# Shaping a nanobody against a HicA family toxin

A surface that mixes nonpolar and charged groups poses a chemical problem: a binder must cover the greasy parts without leaving polar atoms stripped of water and short of partners. This site on a bacterial HicA family toxin, from a type II toxin-antitoxin system, presented such a mixture across helices, strands and loops. All structures and binding effects described here came from computation, and none was tested experimentally.

Target sequence: MKLPRDLGGVELARLLCKHFGYRQVNQEGSHMILQTDAPRSHRLSVPAHPVLRPGTLNAILRAVADAKGIAKEDILRHL

Starting nanobody (VHH): QVQLQESGGGLVQAGGSLRLSCAVSGSNFDILLMDWYRQAPGKQRELVASLIDEDGGNYADSVKGRFTITRDNAKNTVYLQMNSLKPEDTAVYYCHARVLLLGGGRRRENYWGQGTQVTVSS

Computed backbone of the complex, before any changes:
Amino acid sequence: MKLPRDLGGVELARLLCKHFGYRQVNQEGSHMILQTDAPRSHRLSVPAHPVLRPGTLNAILRAVADAKGIAKEDILRHL
Amino acid sequence: QVQLQESGGGLVQAGGSLRLSCAVSGSNFDILLMDWYRQAPGKQRELVASLIDEDGGNYADSVKGRFTITRDNAKNTVYLQMNSLKPEDTAVYYCHARVLLLGGGRRRENYWGQGTQVTVSS
Repeated sequence: MKLPRDLGGVELARLLCKHFGYRQVNQEGSHMILQTDAPRSHRLSVPAHPVLRPGTLNAILRAVADAKGIAKEDILRHL
Repeated sequence: QVQLQESGGGLVQAGGSLRLSCAVSGSNFDILLMDWYRQAPGKQRELVASLIDEDGGNYADSVKGRFTITRDNAKNTVYLQMNSLKPEDTAVYYCHARVLLLGGGRRRENYWGQGTQVTVSS
């Protein structure tokens, strides 16, 4: 699956909260700090850029996939 | 069509508070990305707050700690609680919605309310 080229940080953060068990616990400058407690505690920083650079998006997706024990493709199906 | 109706603006002294409301109709509230923007005279419209989840928001640096965005799902309403208001908060405040449709065949469209004036006197 290809990475979306028009996805913003706020959109991604909302998707992660809605479908992947994250909640926002803080904001640091232009970054939303998301937390999940399942299967293990994981904290994730998502920049609130209108459009995420592909490298940043890919890094976030891999971090979520690793934390949740799922494939990156499972996340991409929601994108 | 999504329709947005703002209310709650007015005149307030510095240090005071206002609560803005945005009633949302014409779409499933759950699939909307909801924001507040503002525009001061002679300035560009700027993002003030975005609703992330039930309890979380993303805020412009100038308002963080003073403003809170919330939602009431039963009333299909988004709120902006504005505390510790300053004269520089004087602006027209706009409710904004965008349909969150990822990978669908529909265009993502922006919907704006009419705006509500907030005036903060010193």

Residues are numbered sequentially along each chain, without an antibody numbering scheme. Each design was made from, and compared with, the working design, meaning the best one up to that point.

## CDR2 and the tip of CDR3

The first substitution was Ile52→Leu in the binder's CDR2, where isoleucine lay against target Val10, Ala13, Gln24 and Met32. Predicted affinity was lower, and the complex could not be modeled reliably. The two residues are isomers, so the shape of the side chain probably mattered here.

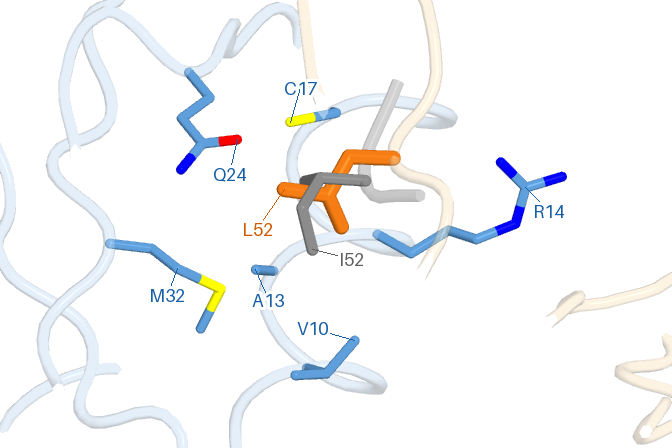
Ile52→Leu near target Val10, Ala13, Gln24 and Met32, with the old side chain in gray, the new one in orange and target residues in blue. These views use one predicted model apiece and draw its polar contacts as dashes; a bond that most other predictions lack is treated as absent in the text.

The next design combined Leu51→Asp/Asn58→Ser in CDR2. Leu51 only grazed target Arg14, while Asn58 hydrogen-bonded to target Gln27 and touched Met32. Computed binding went down, with no dependable binding geometry. Serine may have been too short to keep those contacts, or the new charge may have disturbed the loop, but the two effects could not be separated.

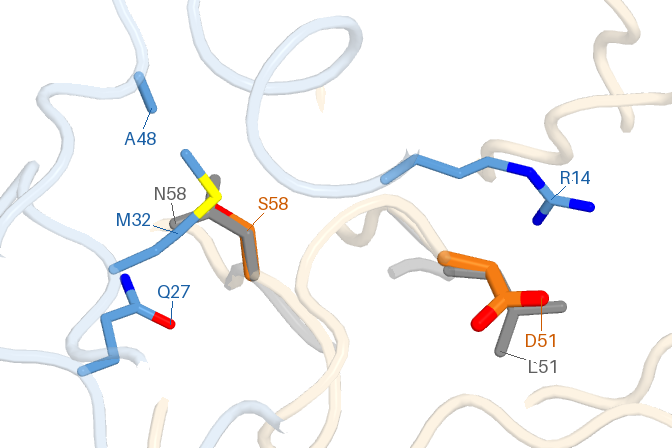
Leu51→Asp/Asn58→Ser laid onto the working design's pose, with target Arg14, Gln27, Met32 and Ala48.

Ile52→Thr returned to the residue beside target Val10, Ala13, Gln24 and Met32. It was predicted to diminish binding, and the nanobody's placement was uncertain. Threonine keeps isoleucine's branch near the backbone but is smaller and carries a hydroxyl, which presumably suited this largely nonpolar patch less well.

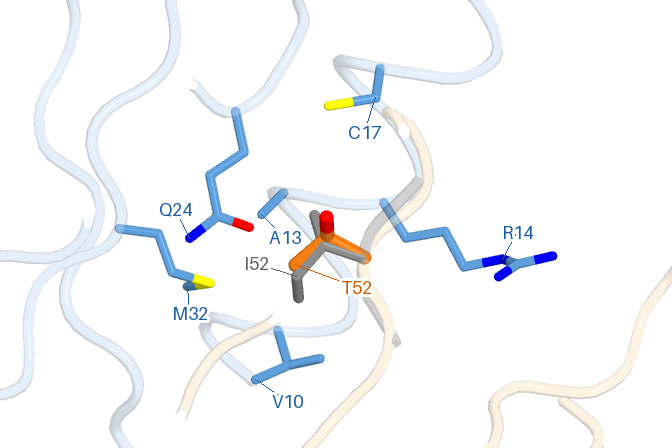
Ile52→Thr superimposed on the working design's pose, with target Val10, Ala13, Gln24 and Met32.

Tyr59→Asp changed a binder residue whose backbone hydrogen-bonded to target Gln27. The substitution was computed to be unfavorable and gave no trustworthy complex. Aspartate has the same backbone groups, so the contacts did not explain this; the ring may have supported the nanobody's own structure.

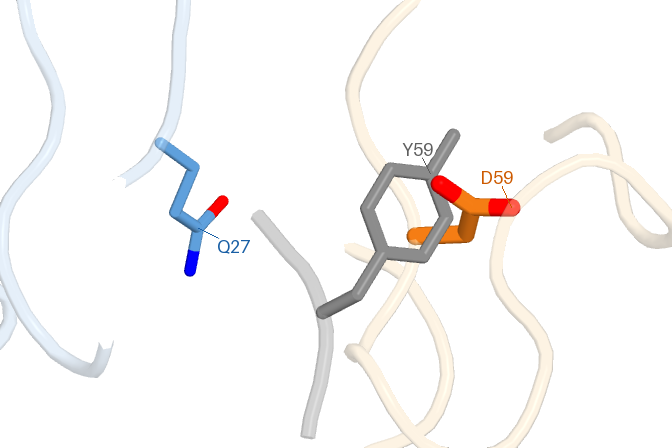
Tyr59→Asp beside target Gln27.

In CDR3, Gly103→Phe put a large ring at a position that had only brushed target Leu79. This was expected to reduce affinity, and no clear arrangement emerged. Glycine allows backbone angles that other residues resist, and the loop may have needed that freedom.

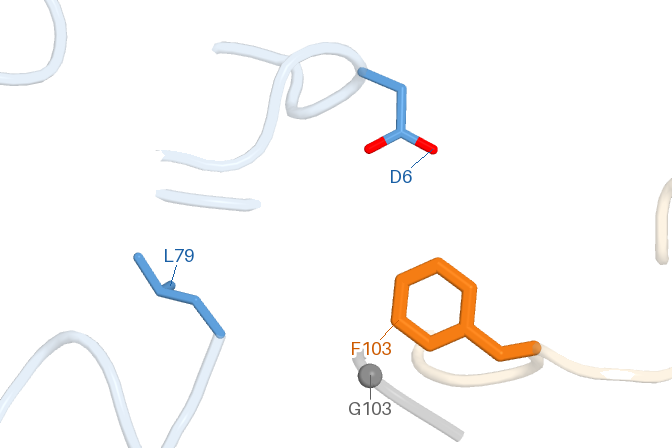
Gly103→Phe laid onto the working design's pose, near target Asp6 and Leu79.

Back in CDR2, Asp53 rested against target Cys17 and hydrogen-bonded to the backbone of target Gln24. With Asp53→Ile, predicted affinity was lower and the modeled pose was unreliable. A hydrocarbon side chain cannot accept a hydrogen bond, so the substitution probably removed a polar anchor.

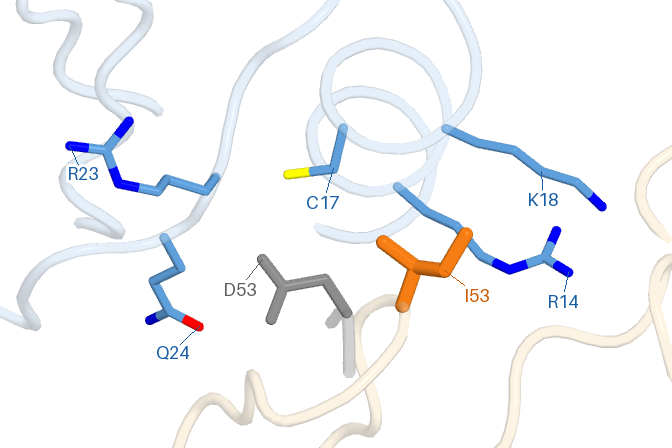
Asp53→Ile among target Arg14, Cys17, Lys18, Arg23 and Gln24.

Asp53→Leu/Gly103→Arg altered that same contact with target Cys17 and Gln24, along with the glycine at the edge of target Leu79. Computed binding went down, again without a convincing complex. Either substitution could have been responsible, since both positions had already fared poorly when changed alone.

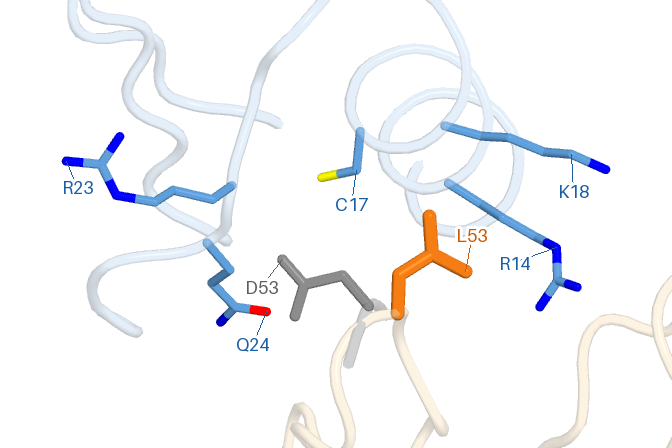
The Asp53→Leu substitution of this pair, with target Arg14, Cys17, Lys18, Arg23 and Gln24.

Leu51→Thr changed only the binder leucine that skimmed target Arg14. It was predicted to diminish binding and left the docking geometry in doubt. So slight a contact offered little explanation, and leucine may instead have helped hold CDR2 in shape. The starting nanobody remained the working design.

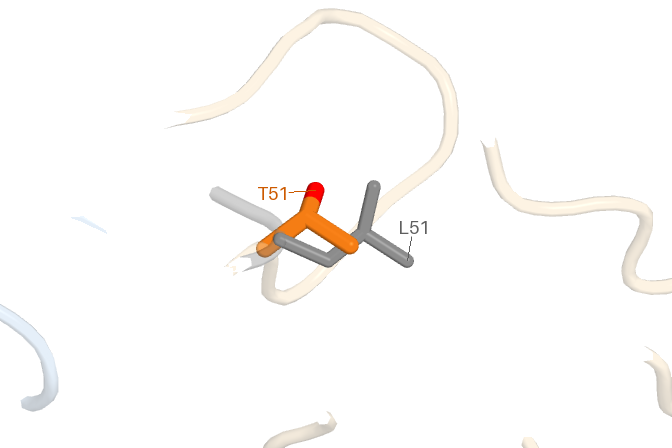
Leu51→Thr overlaid on the working design's pose, with no target residue close enough to be drawn.

## CDR2 along the target's strands and loops

Asn58→Tyr replaced the binder amide that hydrogen-bonded to target Gln27 and touched Met32. Predicted affinity was much higher, and this became the working design. Tyr58 gave up the hydrogen bond but packed against target Val10, Gln27, Ser30, Met32 and Ala48, while binder Leu100 gained contact with target Leu15. The broad ring probably covered nonpolar surface that asparagine could not reach, more than repaying the lost bond.

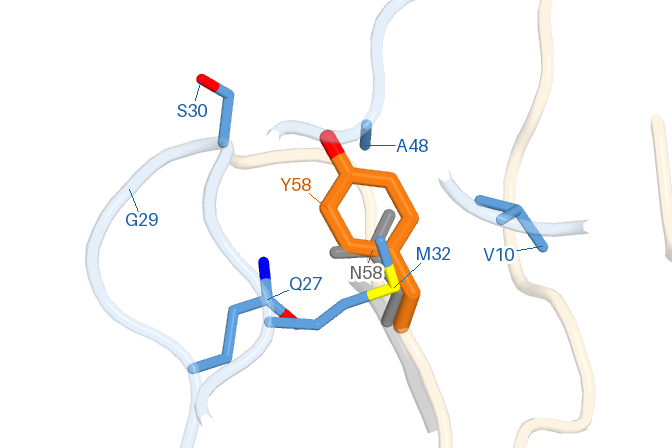
Asn58→Tyr with target Val10, Gln27, Ser30, Met32 and Ala48.

Tyr58→Glu/Tyr59→Leu then exchanged both that ring and its neighbor, whose backbone bonded to target Gln27. The pair was computed to be strongly unfavorable, and no credible pose was found. Putting a charge in place of a ring beside target Val10 and Met32 was a plausible cause, although the loss of Tyr59 may also have contributed.

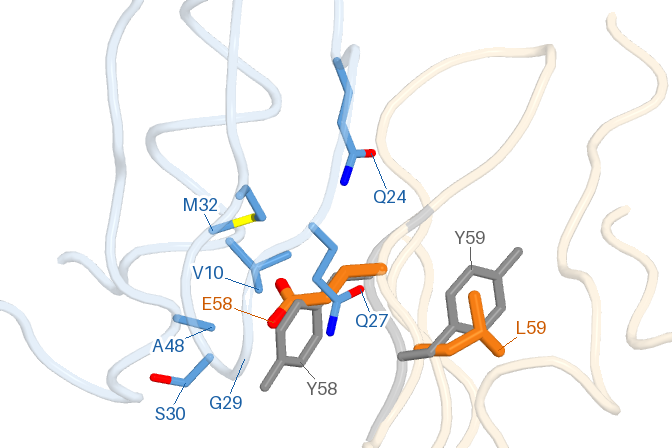
Tyr58→Glu/Tyr59→Leu laid onto the working design's pose, with target Val10, Gln27, Ser30, Met32 and Ala48.

Ile52→Tyr brought an aromatic ring to the position facing target Val10, Ala13, Gln24 and Met32. Computed binding went down sharply. Tyr52 touched target Val10, Ala13 and Arg14 and hydrogen-bonded to Gln24, but no longer met Met32. Binder Asp53 lost its contacts with target Cys17 and the Gln24 backbone, and binder Tyr58 lost Met32. The ring seemed too bulky, gaining a hydrogen bond at its neighbors' expense.

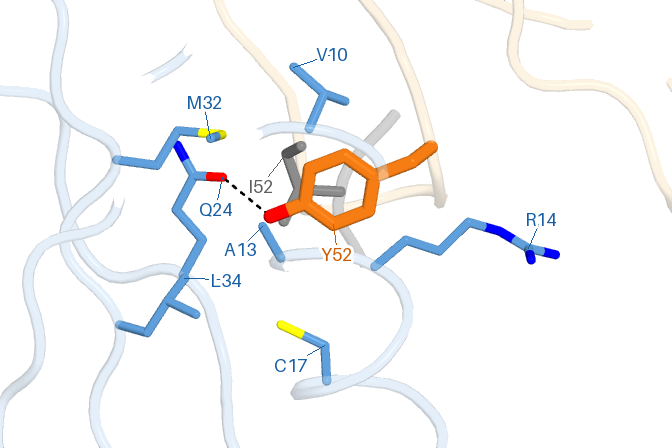
Ile52→Tyr with target Val10, Ala13, Arg14, Gln24 and Met32.

Ile52→Asn offered the same patch a small amide instead. This was expected to reduce affinity greatly, and the structure of the complex was uncertain. Asparagine probably filled the space poorly and brought polar atoms against nonpolar ones. The working design still carried only Asn58→Tyr.

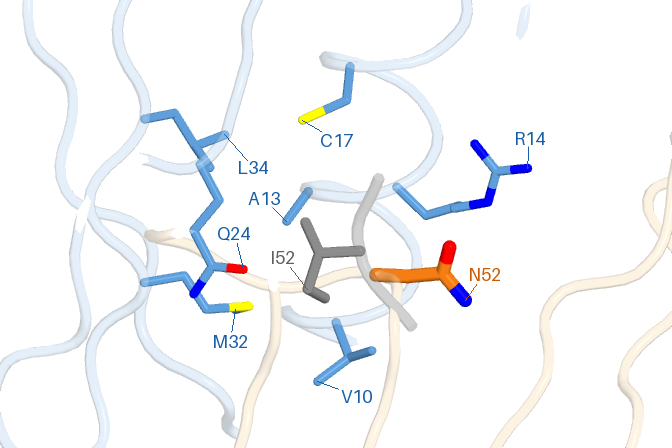
Ile52→Asn superimposed on the working design's pose, with target Val10, Ala13, Gln24 and Met32.

## Around the helix bearing target Glu11 and Arg14

Gly57→Ala/Arg98→Lys spanned two binder loops. In CDR2, the Gly57 backbone hydrogen-bonded to target Gln24; in CDR3, Arg98 formed a salt bridge with target Glu11. Together the substitutions were predicted to boost binding, and both were carried forward. Ala57 kept the backbone bond, Lys98 kept the salt bridge while also packing against Glu11, and binder Leu102 reached target His19. Alanine may have stiffened CDR2, or lysine may have fitted more closely, but neither was tested alone.

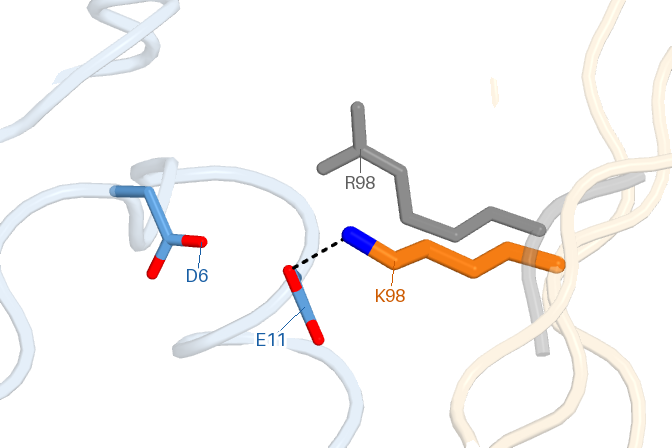
The Arg98→Lys substitution of this pair, with target Asp6 and Glu11.

Leu100→Tyr changed a CDR3 residue lying against target Glu11, Arg14 and Leu15. Predicted affinity was higher, and the substitution joined the working design. Tyr100 traded those contacts for packing on target Lys18 and a hydrogen bond to His19. Binder Leu32 now packed on target Arg14 and Leu15, and binder Asp53 on target Arg23. Binder Leu102 lost His19, and framework Arg71 no longer sat close to the like charge of target Arg14. Tyrosine probably suited this spot because its ring could lie along lysine's carbon chain while its hydroxyl found a polar partner, though the surrounding adjustments may also have helped.

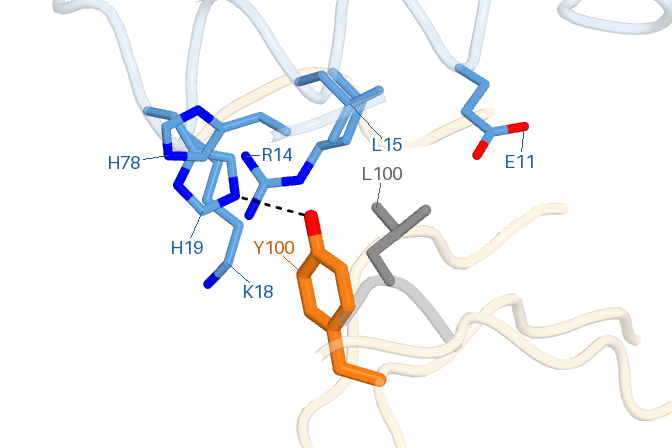
Leu100→Tyr with target Glu11, Arg14, Leu15, Lys18 and His19.

Leu51→Ile shifted a branch in the CDR2 residue that made only marginal contact with target Arg14. The substitution was computed to be highly unfavorable. Ile51 made a backbone hydrogen bond to Arg14, and binder Ser50 gained contact with target Val10. In CDR1, however, Asp30 lost a salt bridge with target Lys18, and Leu32 lost its packing on target Arg14 and Leu15. As with the earlier substitutions here, a change in how the loops were supported seemed the likeliest cause.

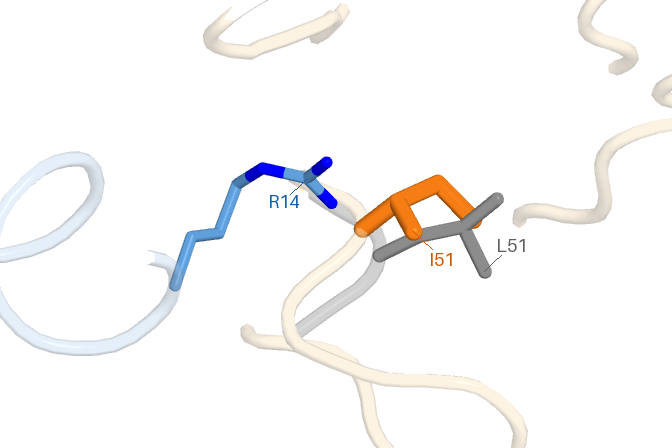
Leu51→Ile beside target Arg14.

Ile52→Leu was then tried in the current working design, where isoleucine packed on target Ala13, Gln24 and Met32 and made a backbone hydrogen bond to Arg14. Computed binding went down steeply. Leucine kept the packing partners but lost the hydrogen bond, and the nanobody shifted on the target. Binder Tyr100 gained target Leu15, while the Asp30 salt bridge to target Lys18 and the Leu32 packing on target Arg14 and Leu15 disappeared. Isoleucine's exact shape apparently helped seat the whole binder.

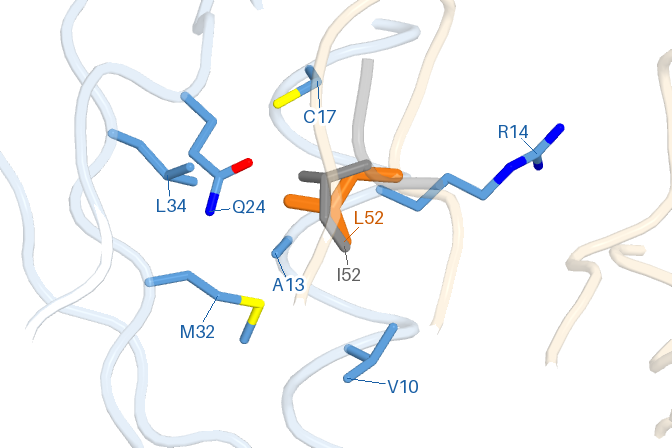
Ile52→Leu in the later working design, with target Ala13, Arg14, Gln24 and Met32.

## The assembled interface

The best design overall carried Gly57→Ala/Asn58→Tyr/Arg98→Lys/Leu100→Tyr. Its predicted affinity was far higher than that of the starting nanobody, and its interface was modeled with confidence.

Final sequence: QVQLQESGGGLVQAGGSLRLSCAVSGSNFDILLMDWYRQAPGKQRELVASLIDEDGAYYADSVKGRFTITRDNAKNTVYLQMNSLKPEDTAVYYCHAKVYLLGGGRRRENYWGQGTQVTVSS

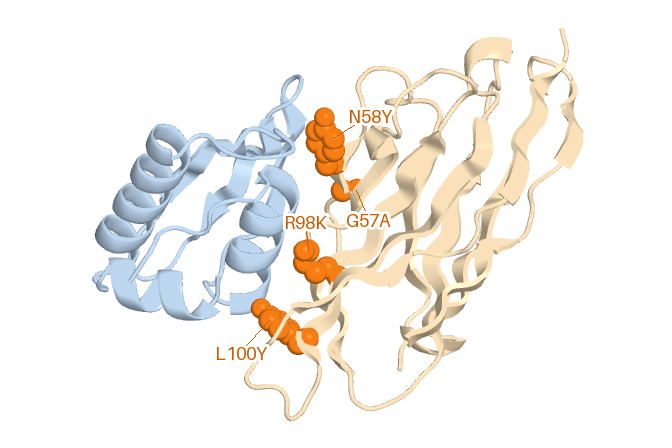
The final complex, with the target in pale blue, the binder in pale orange and the side chains that differ from the start as orange spheres.

## What this target wants from a binder

The predictions favored a closely fitted CDR2. Binder position 52 preferred isoleucine against target Ala13, Gln24 and Met32, and position 58 gained most from a tyrosine ring spanning target Val10, Met32 and Ala48. Around them, binder Asp53 bonded to the backbone of target Gln24, while the backbones of binder Ala57 and Tyr59 bonded to Gln24 and Gln27, with framework Lys64 also holding Gln27.

Along the target helix, the favored model paired opposite charges: binder Lys98 and Arg108 with target Glu11, and binder Asp30 with target Lys18. Binder Leu32 and Leu33 supplied nonpolar packing, and tyrosine at position 100 combined packing on target Lys18 with a hydrogen bond to His19.

The predictions argued against making Ile52 larger, more polar or differently branched, putting a hydrocarbon side chain in place of Asp53, or adding bulk at Gly103. They also favored keeping Leu51 and Tyr59, whose side chains did little directly with the target. A new contact was generally a poor trade when it came with the loss of CDR1 or CDR2 contacts nearby.